Designing a minibinder for LYR motif-containing protein 9

How does a small protein cover a greasy surface while accommodating the charges beside it? This site on LYR motif-containing protein 9 poses that problem, with helices that mix hydrophobic and aromatic side chains with arginine, lysine and aspartate. The binder is a helical protein of 94 residues. All structures here are computer models of the pair, and every binding outcome is a prediction drawn from them, not a measurement.

Target sequence: MTTKTPLQLYKYLLRVVKKLPPDAQPYYKHHIKQAFKSHEDETDKERIAMIIERAIEDAAWVLEKISTTSTTPWTLMINHERRAA

Starting binder: SLKDEKEDKLLLRYVVAYKATIDALIFFAIKKGMSKKEAKEIAKIIYDRIIKLIKKNFPKAKRAIRFLKKRKKKLIKAIDNDDDEFTYNFNIND

Predicted complex (target, then binder):
Amino acid sequence: MTTKTPLQLYKYLLRVVKKLPPDAQPYYKHHIKQAFKSHEDETDKERIAMIIERAIEDAAWVLEKISTTSTTPWTLMINHERRAA
Amino acid sequence: SLKDEKEDKLLLRYVVAYKATIDALIFFAIKKGMSKKEAKEIAKIIYDRIIKLIKKNFPKAKRAIRFLKKRKKKLIKAIDNDDDEFTYNFNIND
């Protein structure tokens, strides 16, 4: 039971980026940082918190689906490319 | 109003960063074995859920809503076409 903030979404997205292929991570990290750089005080905190909470829930749901598709935990998705075909 | 316009632009910036990251995860899932059919279903569900919530809470955020609707269609096409370069698109005006 917490009200989500843009800072919390920012921190969460940076953790999500770590699950992307290593060569994509610098690009997403840069653009996420730019998107969140200076806008915290210009929004309706209550309404934006609802969007942020949905965004985090949806990302978690996608990560769960990826885990069940590859038959490995989401933490092992980073090592998926080591799989012997 | 100017307040509504500023909210629309700010919301759009957050939504672009969020959706671009999730789209990249979906393409990564495809590379790791998820079928295109499942990836498209996941994409549609996620886009429809966030669009519905934005329409309810920010009904005047027309740019954010239009962007999400267009990006949903573009992602579906990108999945069908194996266009993984799509995930590097943070362009709000696309």

Each step makes one or two substitutions in the current lead, the best binder so far.

1. What does N to S at position 57 do? In the binder's second helix, N57 rests against target R47 and shares a backbone hydrogen bond with it. The substitution is predicted to be neutral and is not kept. Serine retains the bond but loses the packing, which suggests that this packing adds little.

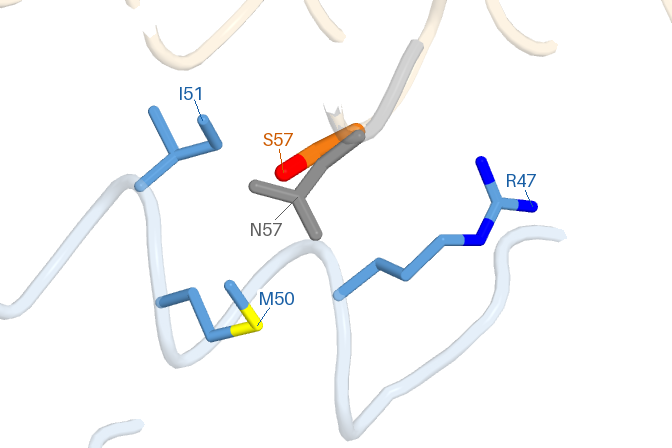
N to S at position 57, with the old side chain gray, the new one orange, and target R47, M50 and I51 blue. These views use one predicted model apiece and draw its polar contacts as dashes; the description keeps to bonds found in a majority of the models.

2. How does F to Y at position 28 fare? F28, in the binder's first helix, lies against target P21. Predicted binding hardly changes, so phenylalanine stays. Tyrosine meets the same proline, and the ring common to both probably does the work.

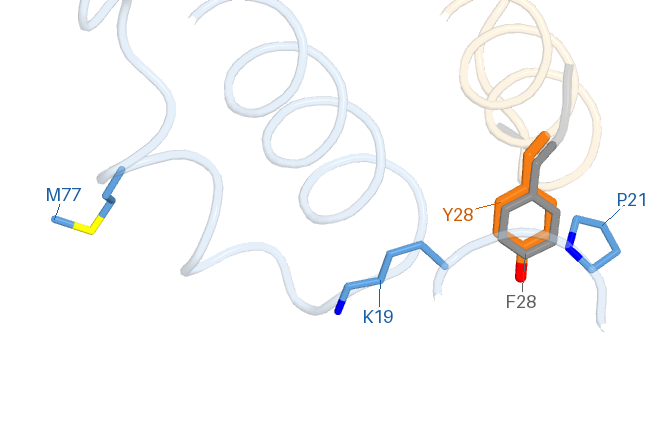
F to Y at position 28, with target K19, P21 and M77.

3. What follows from A to G at position 20? This first-helix alanine only grazes target Y28. Removing its methyl group is predicted to be harmless, but the current lead stands. Glycine is just as marginal a contact, and new packing between binder R13 and target A35 brings no evident benefit.

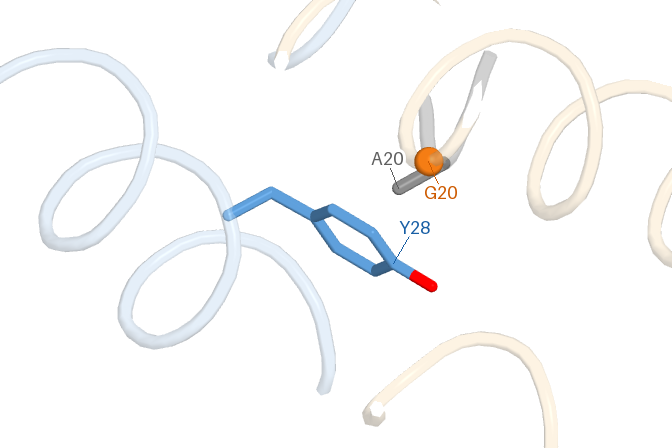
A to G at position 20, beside target Y28.

4. What about Y to N at position 14? Y14 extends from the binder's first helix to target P6 and F36. The variant is predicted to bind far more weakly and is dropped. Its placement on the target is uncertain, but a small polar amide probably cannot replace a broad ring against these nonpolar residues.

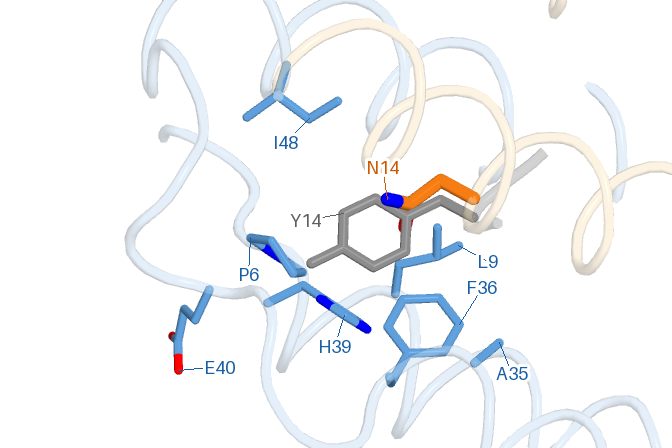
Y to N at position 14, overlaid on the earlier design's pose, with target residues including P6, F36 and I48.

5. What happens with A to V at position 20 and T to R at position 21? Binder A20 brushes target Y28, while T21 sits against target L13 and V16. The pair is expected to hurt badly and is discarded. No reliable bound arrangement emerges. Forcing a long, charged arginine among hydrophobic residues is a plausible cause, though valine may share the blame.

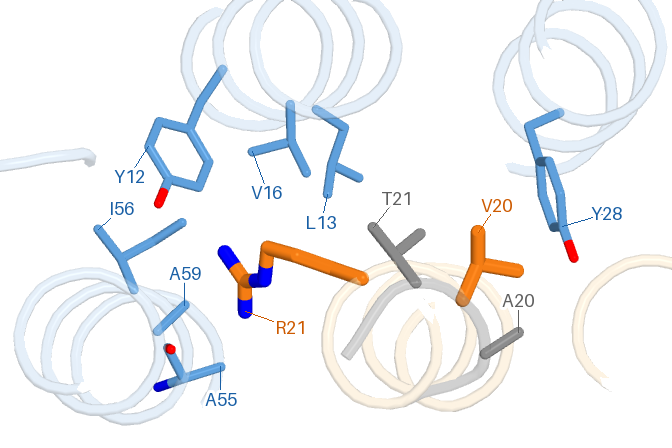
A to V at position 20 and T to R at position 21, with target residues including L13, V16 and Y28.

6. How does L to N at position 25 turn out? This first-helix leucine nestles among target V16, L20, V62, L63 and I66. The substitution is predicted to be strongly deleterious, so leucine remains. The model cannot place the variant with confidence; burying an amide in that greasy pocket would likely cost hydrogen bonds to water without replacing them.

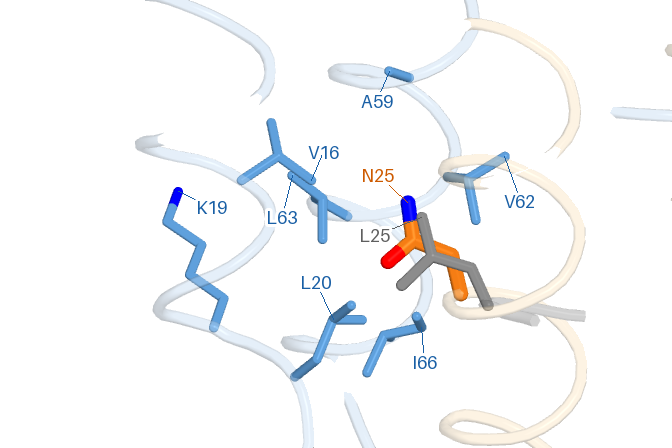
L to N at position 25, with target residues including V16, L20, V62, L63 and I66.

7. What is the effect of T to S at position 87? In the binder's fourth helix, T87 makes backbone and side-chain hydrogen bonds with target Y28. The variant is predicted to bind more tightly and becomes the current lead. Serine preserves those bonds, and binder Y88 gains a backbone hydrogen bond to the same tyrosine, although binder A17 loses contact with target I32. Shedding a methyl group may let this segment settle closer.

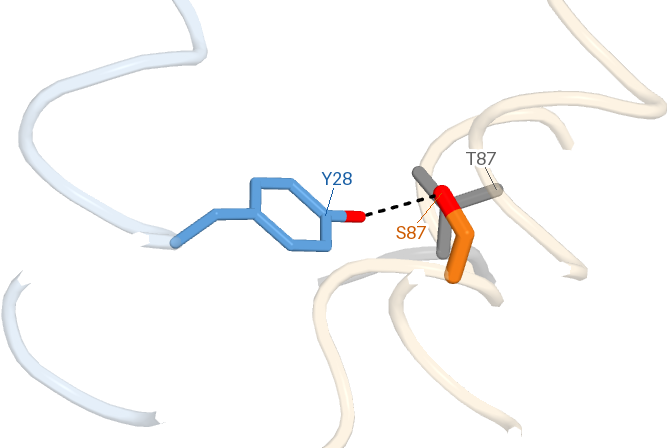
T to S at position 87, beside target Y28.

8. What comes of R to Y at position 49? This second-helix arginine forms a salt bridge with target D58 but lies near the like charge of target R54. The substitution is predicted to be very harmful and is rejected. Tyrosine leans on R54 and gives up the bridge. Binder Y18 also loses its packing with target L13 and its hydrogen bond to target A55, and binder I46 leaves target V62. The bridge may hold both helices in position, outweighing the nearby repulsion.

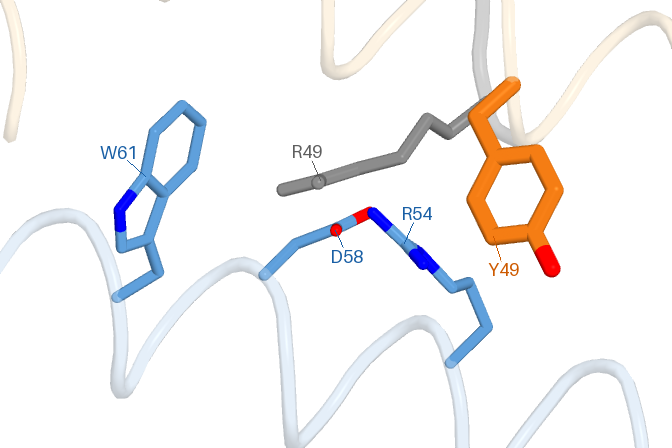
R to Y at position 49, with target R54, D58 and W61.

9. Does L to V at position 10 matter? In the current lead, this first-helix leucine only skims target loop residues S38 and T43. Valine is expected to help and is carried forward. It fits against target E42 and T43, so a shorter, branched side chain seems to suit this loop better.

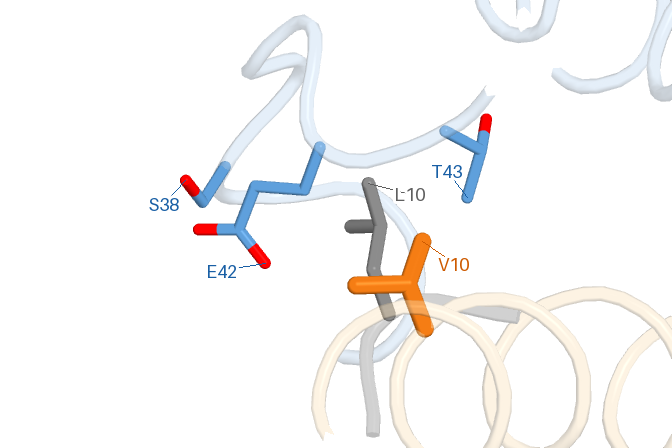
L to V at position 10, with target S38, E42 and T43.

10. What do K to F at position 19 and I to M at position 50 do together? Binder K19, in the first helix, has no lasting target contact; I50, in the second, touches target I51 and R54. The variant is predicted to bind much more tightly and takes over as the current lead. Methionine keeps those contacts and adds target A55, while F19 finds no steady partner. Binder F28 reaches target I66, but binder L25 and I54 lose their packing with target L20 and I51, respectively. This step alone cannot apportion the credit.

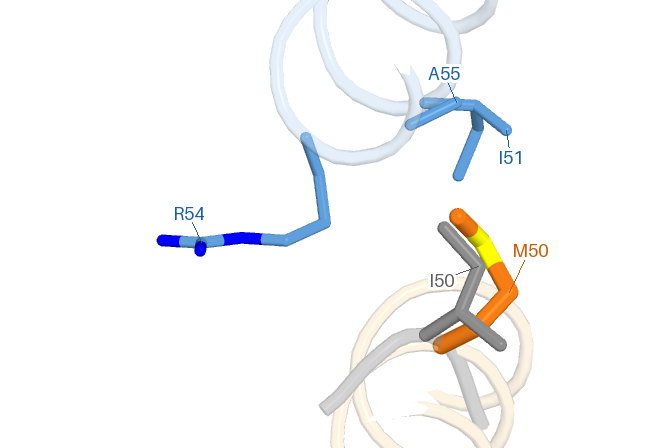
I to M at position 50, with target I51, R54 and A55.

11. And I to V at position 54? This second-helix isoleucine now makes only glancing contact with target I51. The result is predicted to be neutral, and isoleucine stays. Valine touches just as lightly, so the missing carbon probably contributes little.

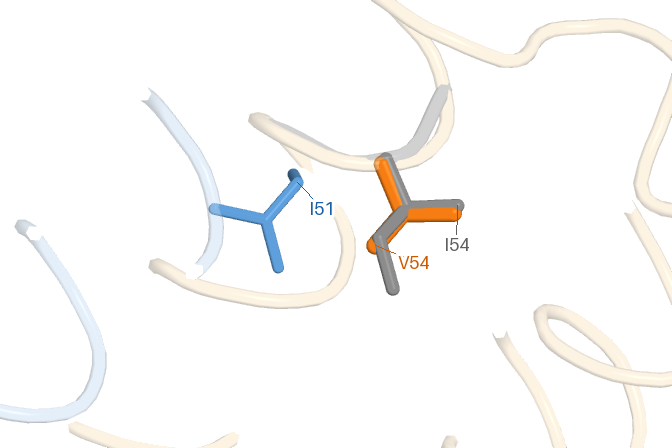
I to V at position 54, beside target I51.

12. How does the site respond to A to E at position 24? The binder's A24, in its first helix, lies against target L20 and Y28. Predicted binding is about the same, and the substitution is not adopted. Glutamate keeps both contacts and hydrogen bonds to Y28, while binder E38 gains a salt bridge with target K65. The cost of partly burying a charge, or lost packing between binder T21 and target V16, may offset these gains.

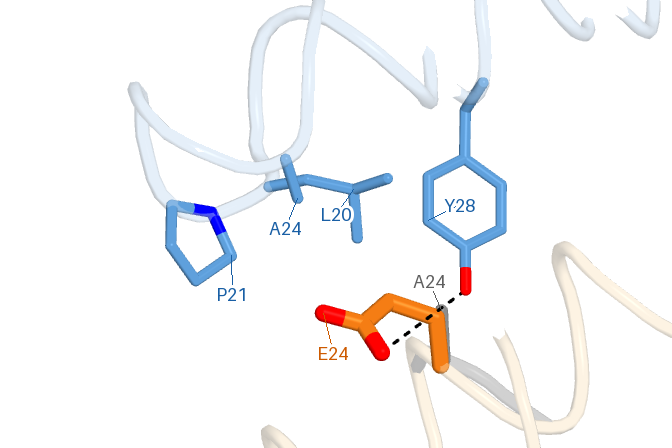
A to E at binder position 24, with the target's L20, P21, A24 and Y28.

13. What does I to F at position 42 bring? From the binder's second helix, I42 contacts target W61 and K65. The substitution is expected neither to help nor to hurt, leaving the current lead in place. The ring additionally reaches target V62, so this spot appears to accept extra bulk without rewarding it.

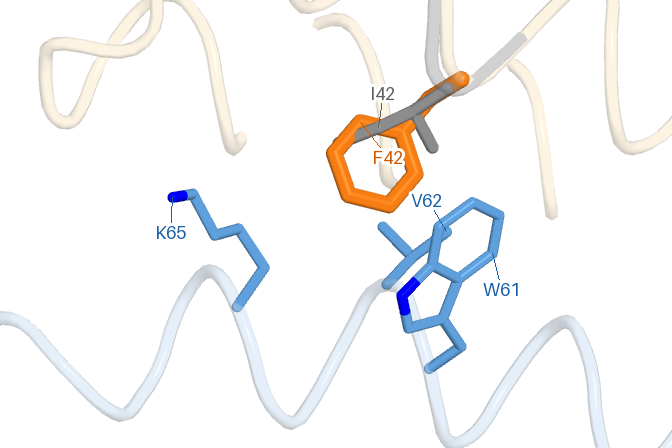
I to F at position 42, with target W61, V62 and K65.

14. How do R to M at position 13 and I to P at position 45 fare? Binder R13, in the first helix, hydrogen bonds to target S38; I45, in the second, touches target W61. Together the substitutions are predicted to be harmless, but neither is kept. Methionine settles against target H39, and proline makes no steady contact. Both original contacts seem dispensable, though the contacts do not explain why a helix-disrupting proline is tolerated.

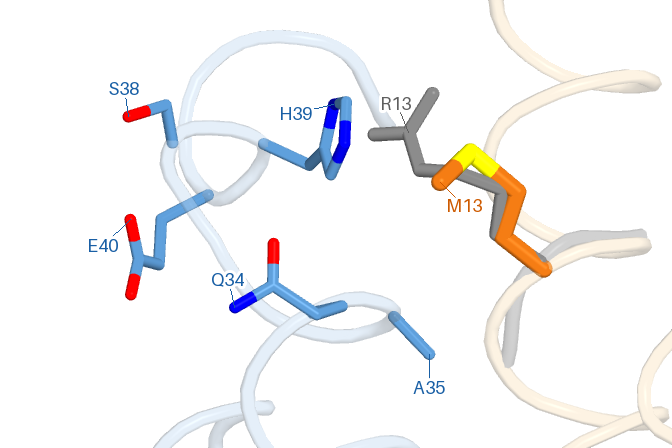
R to M at position 13, with target residues including S38 and H39.

15. What about Y to L at position 18 with R to N at position 49? Binder Y18 presses against target L13 and A55 and hydrogen bonds to the latter's backbone, while R49 pairs with target D58. This variant is predicted to bind far more weakly and is set aside. Leucine keeps the packing and adds target I52 but lacks the hydrogen bond; asparagine forms no salt bridge. Step 8 loses the same polar links, suggesting that they matter, though neither step separates them.

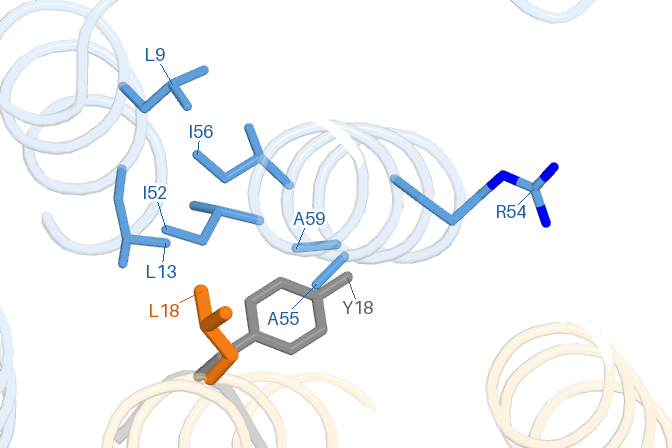
Y to L at position 18, with target residues including L13, I52 and A55.

16. What happens with M to I at position 50? Binder M50 contacts target I51, R54 and A55. The reversal is predicted to be neutral, so methionine stays. Isoleucine touches R54 and A55, and binder I54 regains target I51. Since F19 is still present, the gain in step 10 probably owes more to position 19, for reasons the contacts do not reveal.

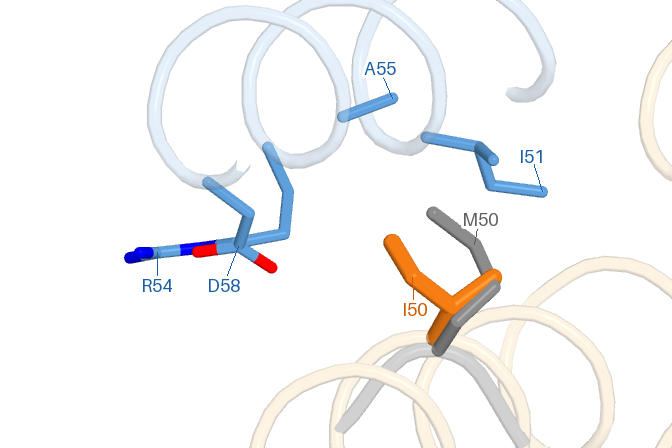
M to I at position 50, with target I51, R54, A55 and D58.

The best design overall comes from step 10 and is predicted to bind much more tightly than the start, with a confidently modeled interface. It carries L to V at position 10, K to F at position 19, I to M at position 50 and T to S at position 87.

Final binder: SLKDEKEDKVLLRYVVAYFATIDALIFFAIKKGMSKKEAKEIAKIIYDRMIKLIKKNFPKAKRAIRFLKKRKKKLIKAIDNDDDEFSYNFNIND

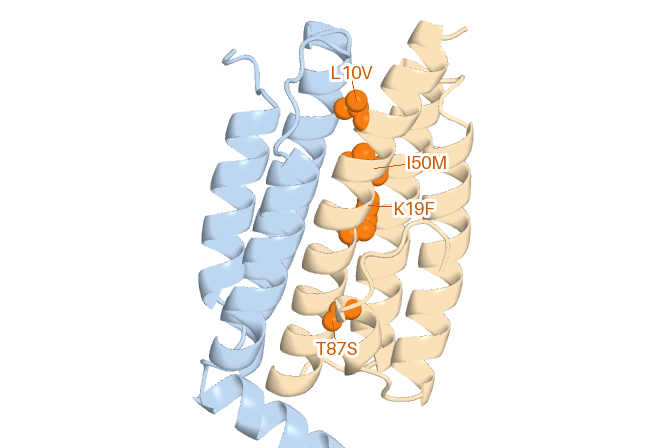
The final complex, with the target pale blue, the binder pale orange and side chains that differ from the start as orange spheres.

The predictions favor a binder with a hydrophobic first-helix face: an aromatic ring at position 14 against target P6 and F36, leucine at 25 in the pocket around target V16 and L63, and probably a compact residue at 21. They also favor well-placed polar groups, with arginine at binder position 49 pairing with target D58, tyrosine at 18 bonding to the backbone of target A55, and serine at 87 meeting target Y28. Valine is preferred at binder position 10, as apparently is phenylalanine at 19, while either methionine or isoleucine serves at 50. The models argue against small polar residues at 14 or 25 and against surrendering the salt bridge at 49, and extra contacts at 24 or 42 bring no predicted gain.